# Designing a minibinder against a Halorientalis Tat signal protein

The target is a Halorientalis protein, or possibly one domain of it, annotated as carrying a twin-arginine translocation (Tat) pathway signal sequence.

Target sequence: MSIACESDDMDSEFTRRRALRLGAVTASVGAVGSVAGCNSIPFLGGGGKTLAYNNALFAPGDVPGTDEGYVFTYSDYEILRNNEDNLENGTATYEDDTESFPFEQMGVDFDSTDANLAILAVGGHTTGSFEASDVGSSLESNGFSEDGSYSGYTLYAGEERTVGVKDGAAVYATARDTAGYDRGSAVETIVDTKAGEGNRYAETDEEYSALDEHVYDDAVIAVGGTGGLIEFFAGDIENVVGWAISGRIDGGTQYVKSAHVFGSESDANTDAVDQWAQDSSLFADATDLSTSQDGRVVTVEGTGETFGGTGADQG

Starting binder: MSLIFILFLYQRYAKQAAKKYIRLMREIEDDDDDDEEEIKEAMREAIAEADEKLREVVERERR

Predicted starting complex, target first:
């Protein structure tokens, strides 16, 4: 069985490169559906939290106003709680992250929220230990009205927002004044994409697939995307087509990694990315920075000790 | 300040910048698509403002 993938080169050469990656993740050698893009197999096999949120990321343009790309953010509050002993003030300094829409209107707090994916200026998807009936009662107390159902979610419509809820999960969207945009349709698109009935970013976009290889699988936080909007996050660097930053916790050590995906390997500019990282607040308290290149992707990884490196004022 | 907390603050400010961008894109649709460069500059300013706010928080927390 070969991992035959319809790549640029004869599939045998592509298969060898992909087989080495798949061999590190699975025991199978040979064609892995091959005809699917080579980029989709490595990250689909990851199995971590990164894979989970990728399931909800629709292809740019499936929601009106996202045709030129979009930025997502992902926060994993369960990872924070599980690492409480390795956080300078436990989870206390992170808990106000859930003091905004949708959490406040849903009547959920930090302790009942496991994770949130936000698709900037569109909506998002959150998971937790909450019950749909309790969330629904809270939404109604906050000016929402029940507005039907979709694929097992009970929909609630407010003045400018829609929230779909089931036990342990919510999908939400906000109004925006963009031709063709409808917040109800945006909720349905996110639901369908997560269910495998839409076009996923990770399955349809080679630049996003390359980017995702450089986002931590066990990220407690990730911010990223591809397309025109990432130029506003990636710095004043030519030929960048994708950007992300992610963080992870490993005991008393914290890691942050950025990735810049360039249009081609020859476009990659490690000096510009290194300078960007040195100037960036994202790495301001890192004790080490390491810049490297993997084909058309330039990464910067920074490290820090929770209790000895980067801290806020201890006074 | 921890590296992870800095990222959480950045995410918060990025959400604020995205809201400003969408508002500005609404305005360009009313006038003319020739204003695209002005909108890009406004978005760069919003992100730079978010970064500056993050640096201020980091400096304040060190006290």
């Amino acid at each position: 069985m070969s991992i035959a993938c319809e790549s640029d080169d004869m599939d045998s050469e592509f298969t060898r490169r992909r087989a080495l990656r798949l061999g590190a993740v699975t025991a199978s050698v040979g064609a892995v559906g091959s005809v699917a893009g080579c980029n989709s197999i490595p990250f689909l096999g990851g199995g971590g939290k990164t894979l989970a949120y990728n399931n909800a990321l629709f292809a740019p343009g499936d929601v009106p106003g996202t045709d030129e790309g979009y930025v997502f953010t992902y926060s994993d509050y369960e990872i924070l709680r599980n690492n409480e002993d390795n956080l300078e003030n436990g989870t206390a300094t992170y808990e106000d992250d859930t003091e905004s829409f949708p959490f406040e209107q849903m009547g959920v707090d930090f302790d009942s929220t496991d994770a949130n994916l936000a698709i900037l200026a569109v909506g998002g998807h959150t998971t937790g230990s909450f019950e749909a009936s309790d969330v629904g009662s809270s939404l109604e107390s906050n000016g929402f009205s029940e507005d039907g159902s979709y694929s097992g979610y009970t929909l609630y419509a407010g003045e400018e927002r829609t929230v779909g809820v089931k036990d342990g999960a919510a999908v939400y969207a906000t109004a925006r004044d963009t031709a063709g945009y409808d917040r109800g349709s945006a909720v349905e698109t996110i639901v369908d994409t997560k269910a495998g009935e839409g076009n996923r970013y990770a399955e349809t976009d080679e630049e996003y697939s390359a980017l995702d290889e450089h986002v931590y699988d066990d990220a407690v936080i990730a911010v990223g995307g591809t397309g025109g909007l990432i130029e506003f996050f990636a710095g004043d660097i030519e030929n960048v087509v994708g950007w992300a930053i992610s963080g992870r916790i490993d005991g008393g050590t914290q890691y942050v990694k950025s990735a810049h995906v360039f249009g081609s390997e020859s476009d990659a500019n490690t000096d510009a990315v290194d300078q960007w990282a040195q100037d960036s607040s994202l790495f301001a308290d890192a004790t080490d920075l390491s810049t490297s290149q993997d084909g058309r992707v330039v990464t910067v990884e920074g490290t820090g000790e929770t209790f000895g490196g980067t801290g806020a004022d201890q006074g | 300040m921890s590296l992870i907390f800095i990222l959480f603050l950045y995410q918060r400010y990025a959400k604020q910048a995205a809201k400003k961008y969408i508002r500005l894109m609404r305005e360009i649709e009313d006038d003319d698509d020739d204003d695209e460069e002005e909108i890009k500059e406004a978005m760069r300013e919003a992100i730079a403002e978010a970064d500056e706010k993050l640096r201020e928080v980091v400096e304040r927390e060190r006290r």

The site is a largely hydrophobic stretch of target strands, including I221, I245 and V256, bordered by helices and loops that carry aromatic and acidic residues. The binder has 63 residues and two helices. All structures and binding changes here are computational predictions, with no measurement to confirm them. Each design is made from, and compared with, the best so far, called the incumbent.

## Design 1: L3W/Y10E/R62Y

Binder L3 nestles among target Q254, V256, A286 and T303, Y10 lies against target F233, W243 and L282, and R62 forms a salt bridge with target D285.

Predicted binding is far weaker, and the starting binder stays. The complex cannot be modelled reliably, so the new contacts are unknown. Crowding by tryptophan, a carboxylate in a hydrophobic patch and a lost ion pair are all plausible causes.

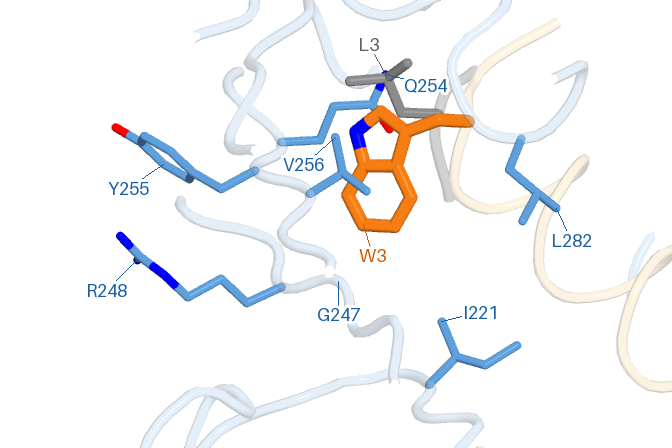
L3W near target Q254, Y255 and V256, with the old side chain gray, the new one orange and target residues blue. The close-ups each come from a single predicted structure, whose polar contacts are dashed; a bond that most other predictions lack is treated as absent in the text.

## Design 2: L3I/F5P/D35A

Binder L3 occupies the niche by target V256, and its backbone hydrogen-bonds to target Q254. F5 rests on target T93 and Y94, while D35 has no lasting partner.

The result is a predicted gain, and this design becomes the incumbent. I3 keeps the backbone bond and adds target Y255, P5 retains only target Y94, and A35 remains free. Binder S2 gains a hydrogen bond to target E88. Isoleucine may suit the strand surface, and proline is often tolerated in a helix's first turn, but their effects are not separated.

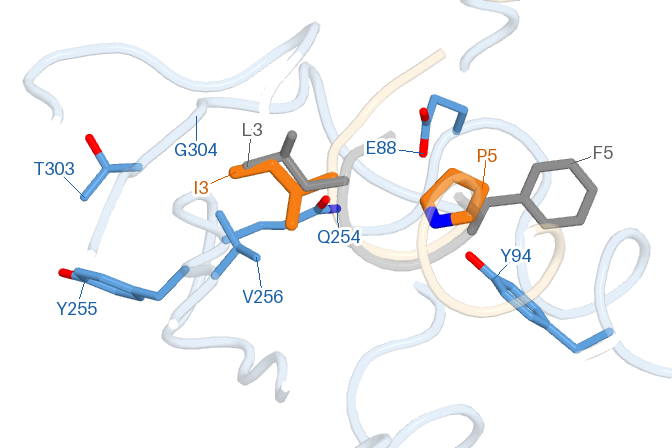
L3I and F5P with target Y94, Q254, Y255 and V256.

## Design 3: Y21H/R44E/E61A

Binder Y21 covers target L229 and F232, R44 pairs with target E231 and leans on F232, and E61 grazes target G315.

Predicted binding is weaker, so the incumbent stands. H21 and A61 make no persistent contact, and E44 keeps target F232 but loses the salt bridge. Less hydrophobic cover and an acid placed near target E231 could both contribute.

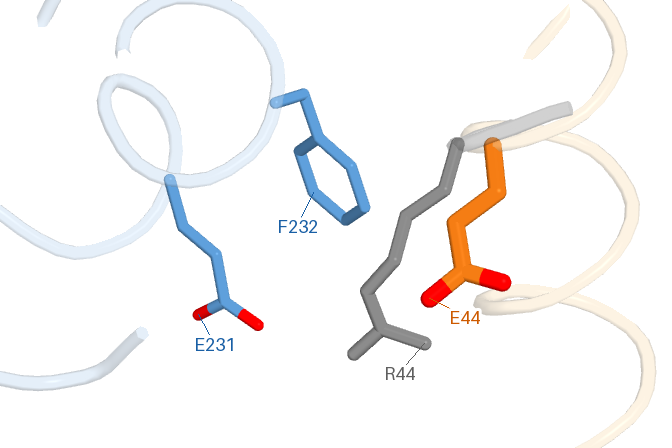
R44E beside target E231 and F232.

## Design 4: P5M/E61D

Binder P5 touches target Y94, and E61 only brushes target G315.

Predicted binding is essentially unchanged, and neither substitution is kept. M5 reaches target T93 as well as Y94, while D61 has no partner. Contacts elsewhere are both gained and lost, and extra reach at position 5 brings no evident benefit.

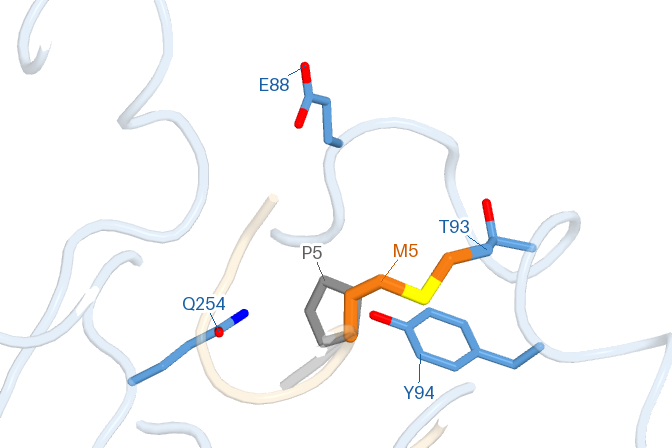
P5M near target T93 and Y94.

## Design 5: P5S/Y10F/K15M

Binder P5 sits against target Y94, Y10 against target F233, W243 and L282, and K15 against target T73.

There is no clear predicted change, and the incumbent remains. S5 keeps target Y94, F10 adds target V223, and M15 adds target L120. The binder also moves, losing its links from S2 to target E88 and from R62 to target D285, which may offset the added hydrophobic contact.

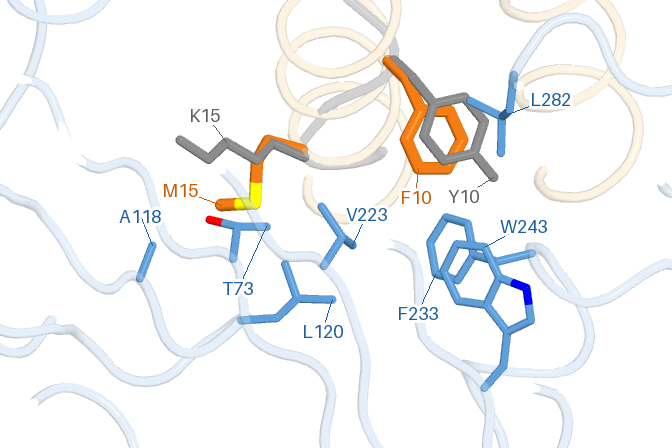
Y10F and K15M with target T73, L120, V223, F233 and W243.

## Design 6: M1S/A18I

Binder M1 makes only glancing contact with target E88 and D285, and A18 touches target L120.

Predicted binding is stronger, making this the incumbent. As the binder repositions, S1 hydrogen-bonds to the backbones of target D285, E305 and T306, and S2 trades target E88 for D285. I18 spans target L120, L229 and F233. A small first residue probably lets the terminus tuck in, while isoleucine may fill space that alanine leaves empty. Either could account for the gain.

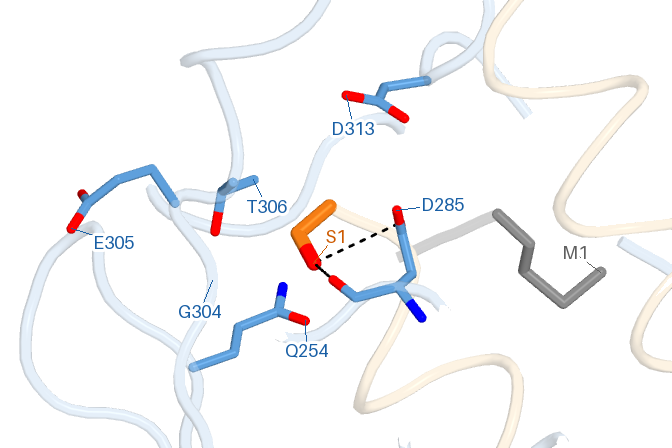
M1S near target D285, G304, E305 and T306, with the old binder overlaid on the new pose.

## Design 7: M25A/D51N/V58I

Binder M25 has no regular target contact. D51 hydrogen-bonds to both the backbone and side chain of target S281, and V58 meets target A284 and D285.

This gives a predicted loss and is set aside. N51 no longer bonds to the target backbone, I58 moves to target S281, and A25 stays free. Aspartate's charged carboxylate may hold this part of the target better than an amide, although the other substitutions could contribute.

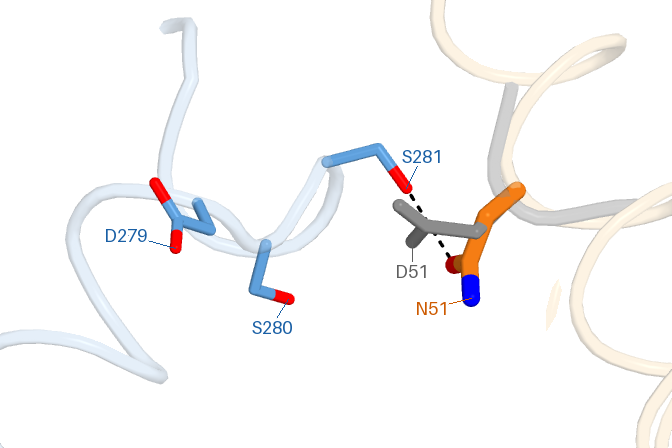
D51N with target D279, S280 and S281.

## Design 8: Y21S/M25F/E29Q

Binder Y21 lies across target L229 and F232, whereas M25 and E29 lack consistent partners.

The incumbent holds, as predicted binding is weaker. None of the new residues engages the target, and the binder shifts. As with histidine, serine at position 21 gives up the tyrosine's hydrophobic contacts, suggesting that they matter.

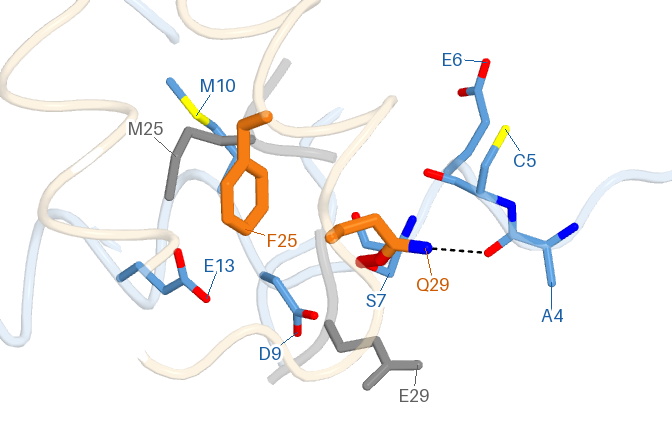
E29Q and M25F with target C5, E6, D9 and M10, the old binder superposed on the new pose.

## Design 9: E27I/A42L

Neither binder E27 nor A42 is in sustained contact with the target.

Predicted binding stays about level, and the pair is not adopted. The binder moves, but I27 and L42 find no partners, so the extra hydrophobic surface apparently goes unused.

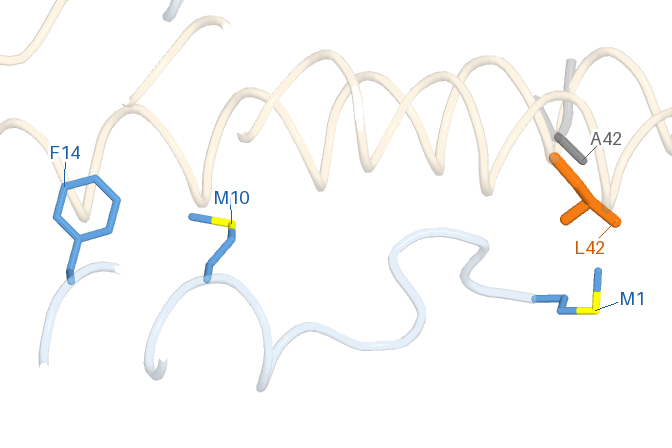
A42L with target M1, M10 and F14.

## Design 10: M25Y/A35S

Binder M25 and A35 both lie outside the stable interface.

A predicted loss follows, leaving the incumbent in place. Y25 and S35 also lack partners, and although the binder's position changes, the contacts do not explain the result.

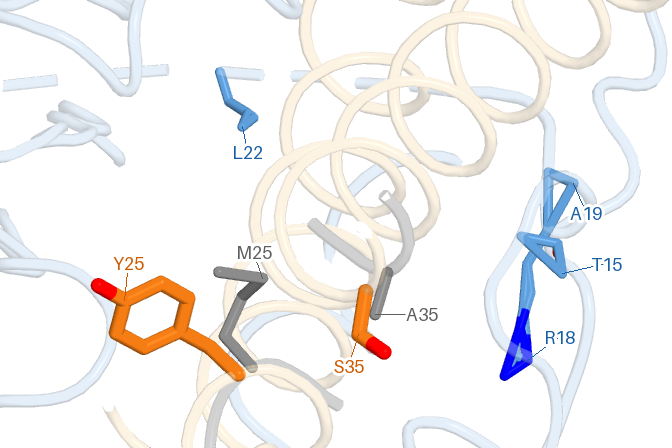
M25Y and A35S with target T15, R18, A19 and L22.

## Design 11: Y10F/Q11K/E52R

Binder Y10 sits among target F233, W243 and L282. Q11 hydrogen-bonds to target T73 and S75 and touches I221, while E52 has no partner.

Predicted binding is stronger, and this design takes over as incumbent. With the binder reseated, F10 adds target V223 and I245. K11 loses the hydrogen bond to target T73 but keeps the one to S75, touches V223 and forms a salt bridge with D97. R52 stays free.

Lysine seems well suited here, with a hydrocarbon stem for the strand surface and a charged tip for the acid. Y10F brings no net gain in design 5, which hints at a role for K11 without isolating it.

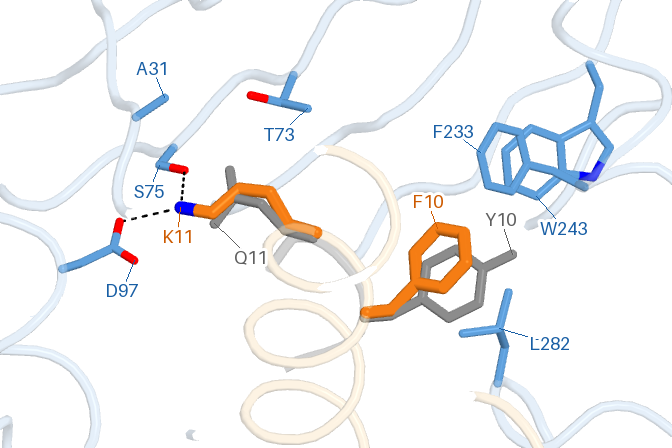
Q11K and Y10F with target T73, S75, D97, F233 and W243.

## Design 12: E27T/I39F

Binder E27 and I39 make no dependable target contacts.

The pair yields a predicted loss and is dropped. T27 and F39 gain no partners, while the binder moves and S2 loosens against target D285. Phenylalanine might disturb the fit between the binder's helices, but the contacts give no clear cause.

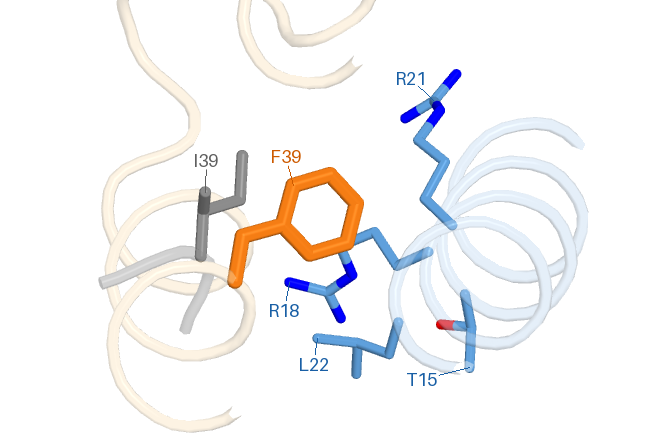
I39F with target T15, R18, R21 and L22.

## Design 13: K11V/R12V/K20V

Binder K11 engages target T73, S75, D97, I221 and V223. R12 pairs with target D96, and K20 skims target E6.

Predicted binding is weaker, and the incumbent is retained. V11 keeps only target T73 and I221, V12 just reaches target D97, and V20 touches nothing consistently. Losing the salt bridges to the acidic target helix is a likely cause, and binder F10 also slips off target I245.

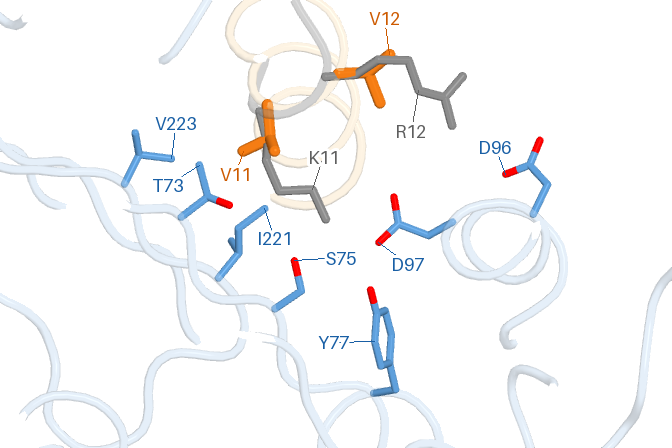
K11V and R12V with target T73, S75, D96, D97 and I221.

## Design 14: K20L/K40R

Binder K20 has marginal contact with target E6, and K40 rests against target F232.

Predicted binding hardly changes, so the incumbent carries on. L20 has no partner, and R40 exchanges target F232 for a salt bridge with E231. Binder R44 already pairs with that acid in the incumbent, so another cation may add little.

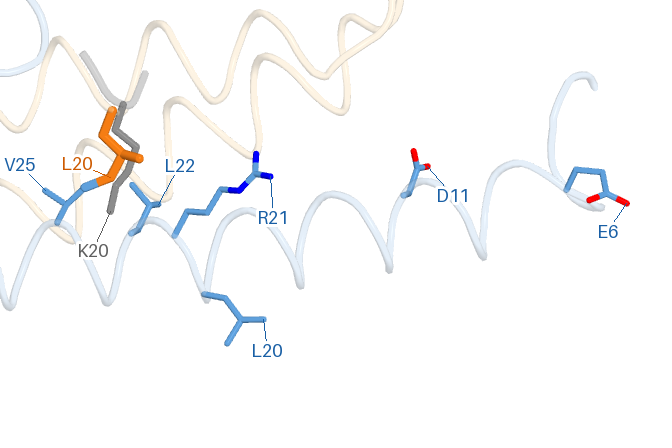
K20L with target E6, D11, L20 and R21.

## Design 15: K19A/K40R/V58L

Binder K19 has no settled partner, K40 contacts target F232, and V58 touches target A284 and D285.

The design shows neither a predicted gain nor a loss and is not carried forward. A19 stays free, R40 reaches both target E231 and F232, and L58 keeps only target D285. Again, the added salt bridge brings no net benefit.

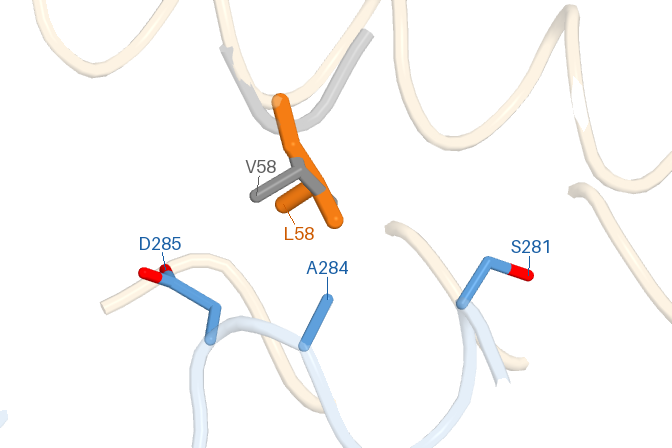
V58L beside target S281, A284 and D285.

## Design 16: K11I/I47Y

Binder K11 lies along target T73, I221 and V223 and bonds to S75 and D97. I47 touches target F233.

Predicted binding is weaker, and the incumbent stays. I11 preserves the nonpolar contacts but loses both polar links, Y47 adds target F232, and binder F10 again leaves target I245. Together with K11V, this suggests that hydrophobic bulk cannot replace lysine's charged tip, though neither substitution appears alone.

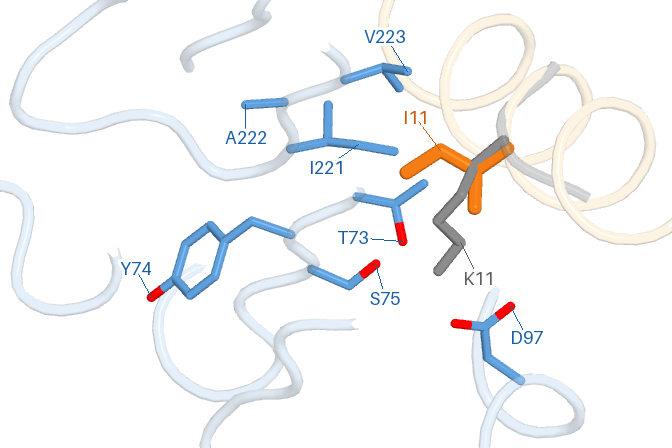
K11I with target T73, S75, D97, I221 and V223.

## The best design

Design 11 is the best overall, carrying M1S/L3I/F5P/Y10F/Q11K/A18I/D35A/E52R. Its predicted binding is far stronger than the starting binder's, and its interface is modelled with confidence.

Final binder: SSIIPILFLFKRYAKQAIKKYIRLMREIEDDDDDAEEEIKEAMREAIAEADRKLREVVERERR

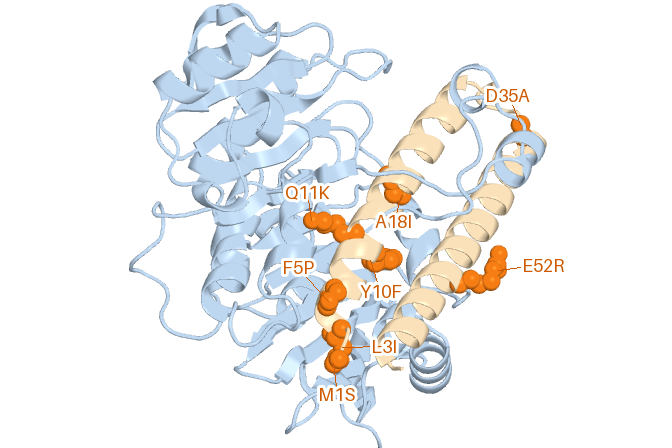
The final complex, with the target pale blue, the binder pale orange and side chains that differ from the start as orange spheres.

## What this target wants

The predictions favor a hydrophobic face on the binder's first helix. Binder I3, I4, L7, F8 and F10 cover the target strands and nearby aromatics, although I4, L7 and F8 are never varied. Binder I18 and Y21 extend that face to target L120, L229, F232 and F233. Position 5 appears tolerant.

Around this core, the predictions favor a small polar residue at binder position 1, near the backbone of target E305 and T306, and aspartate at 51 for target S281. Long cationic side chains at binder positions 11, 12, 44 and 62 meet target D97, D96, E231 and D285, respectively.

Since substitutions come in groups, individual preferences remain inferences. The predictions argue against purely hydrophobic residues at 11, smaller polar residues at 21, an acid at 44, and the combination of a bulky residue at 3 with an acid at 10 and no cation at 62. Adding hydrophobic bulk away from the interface brings no predicted gain.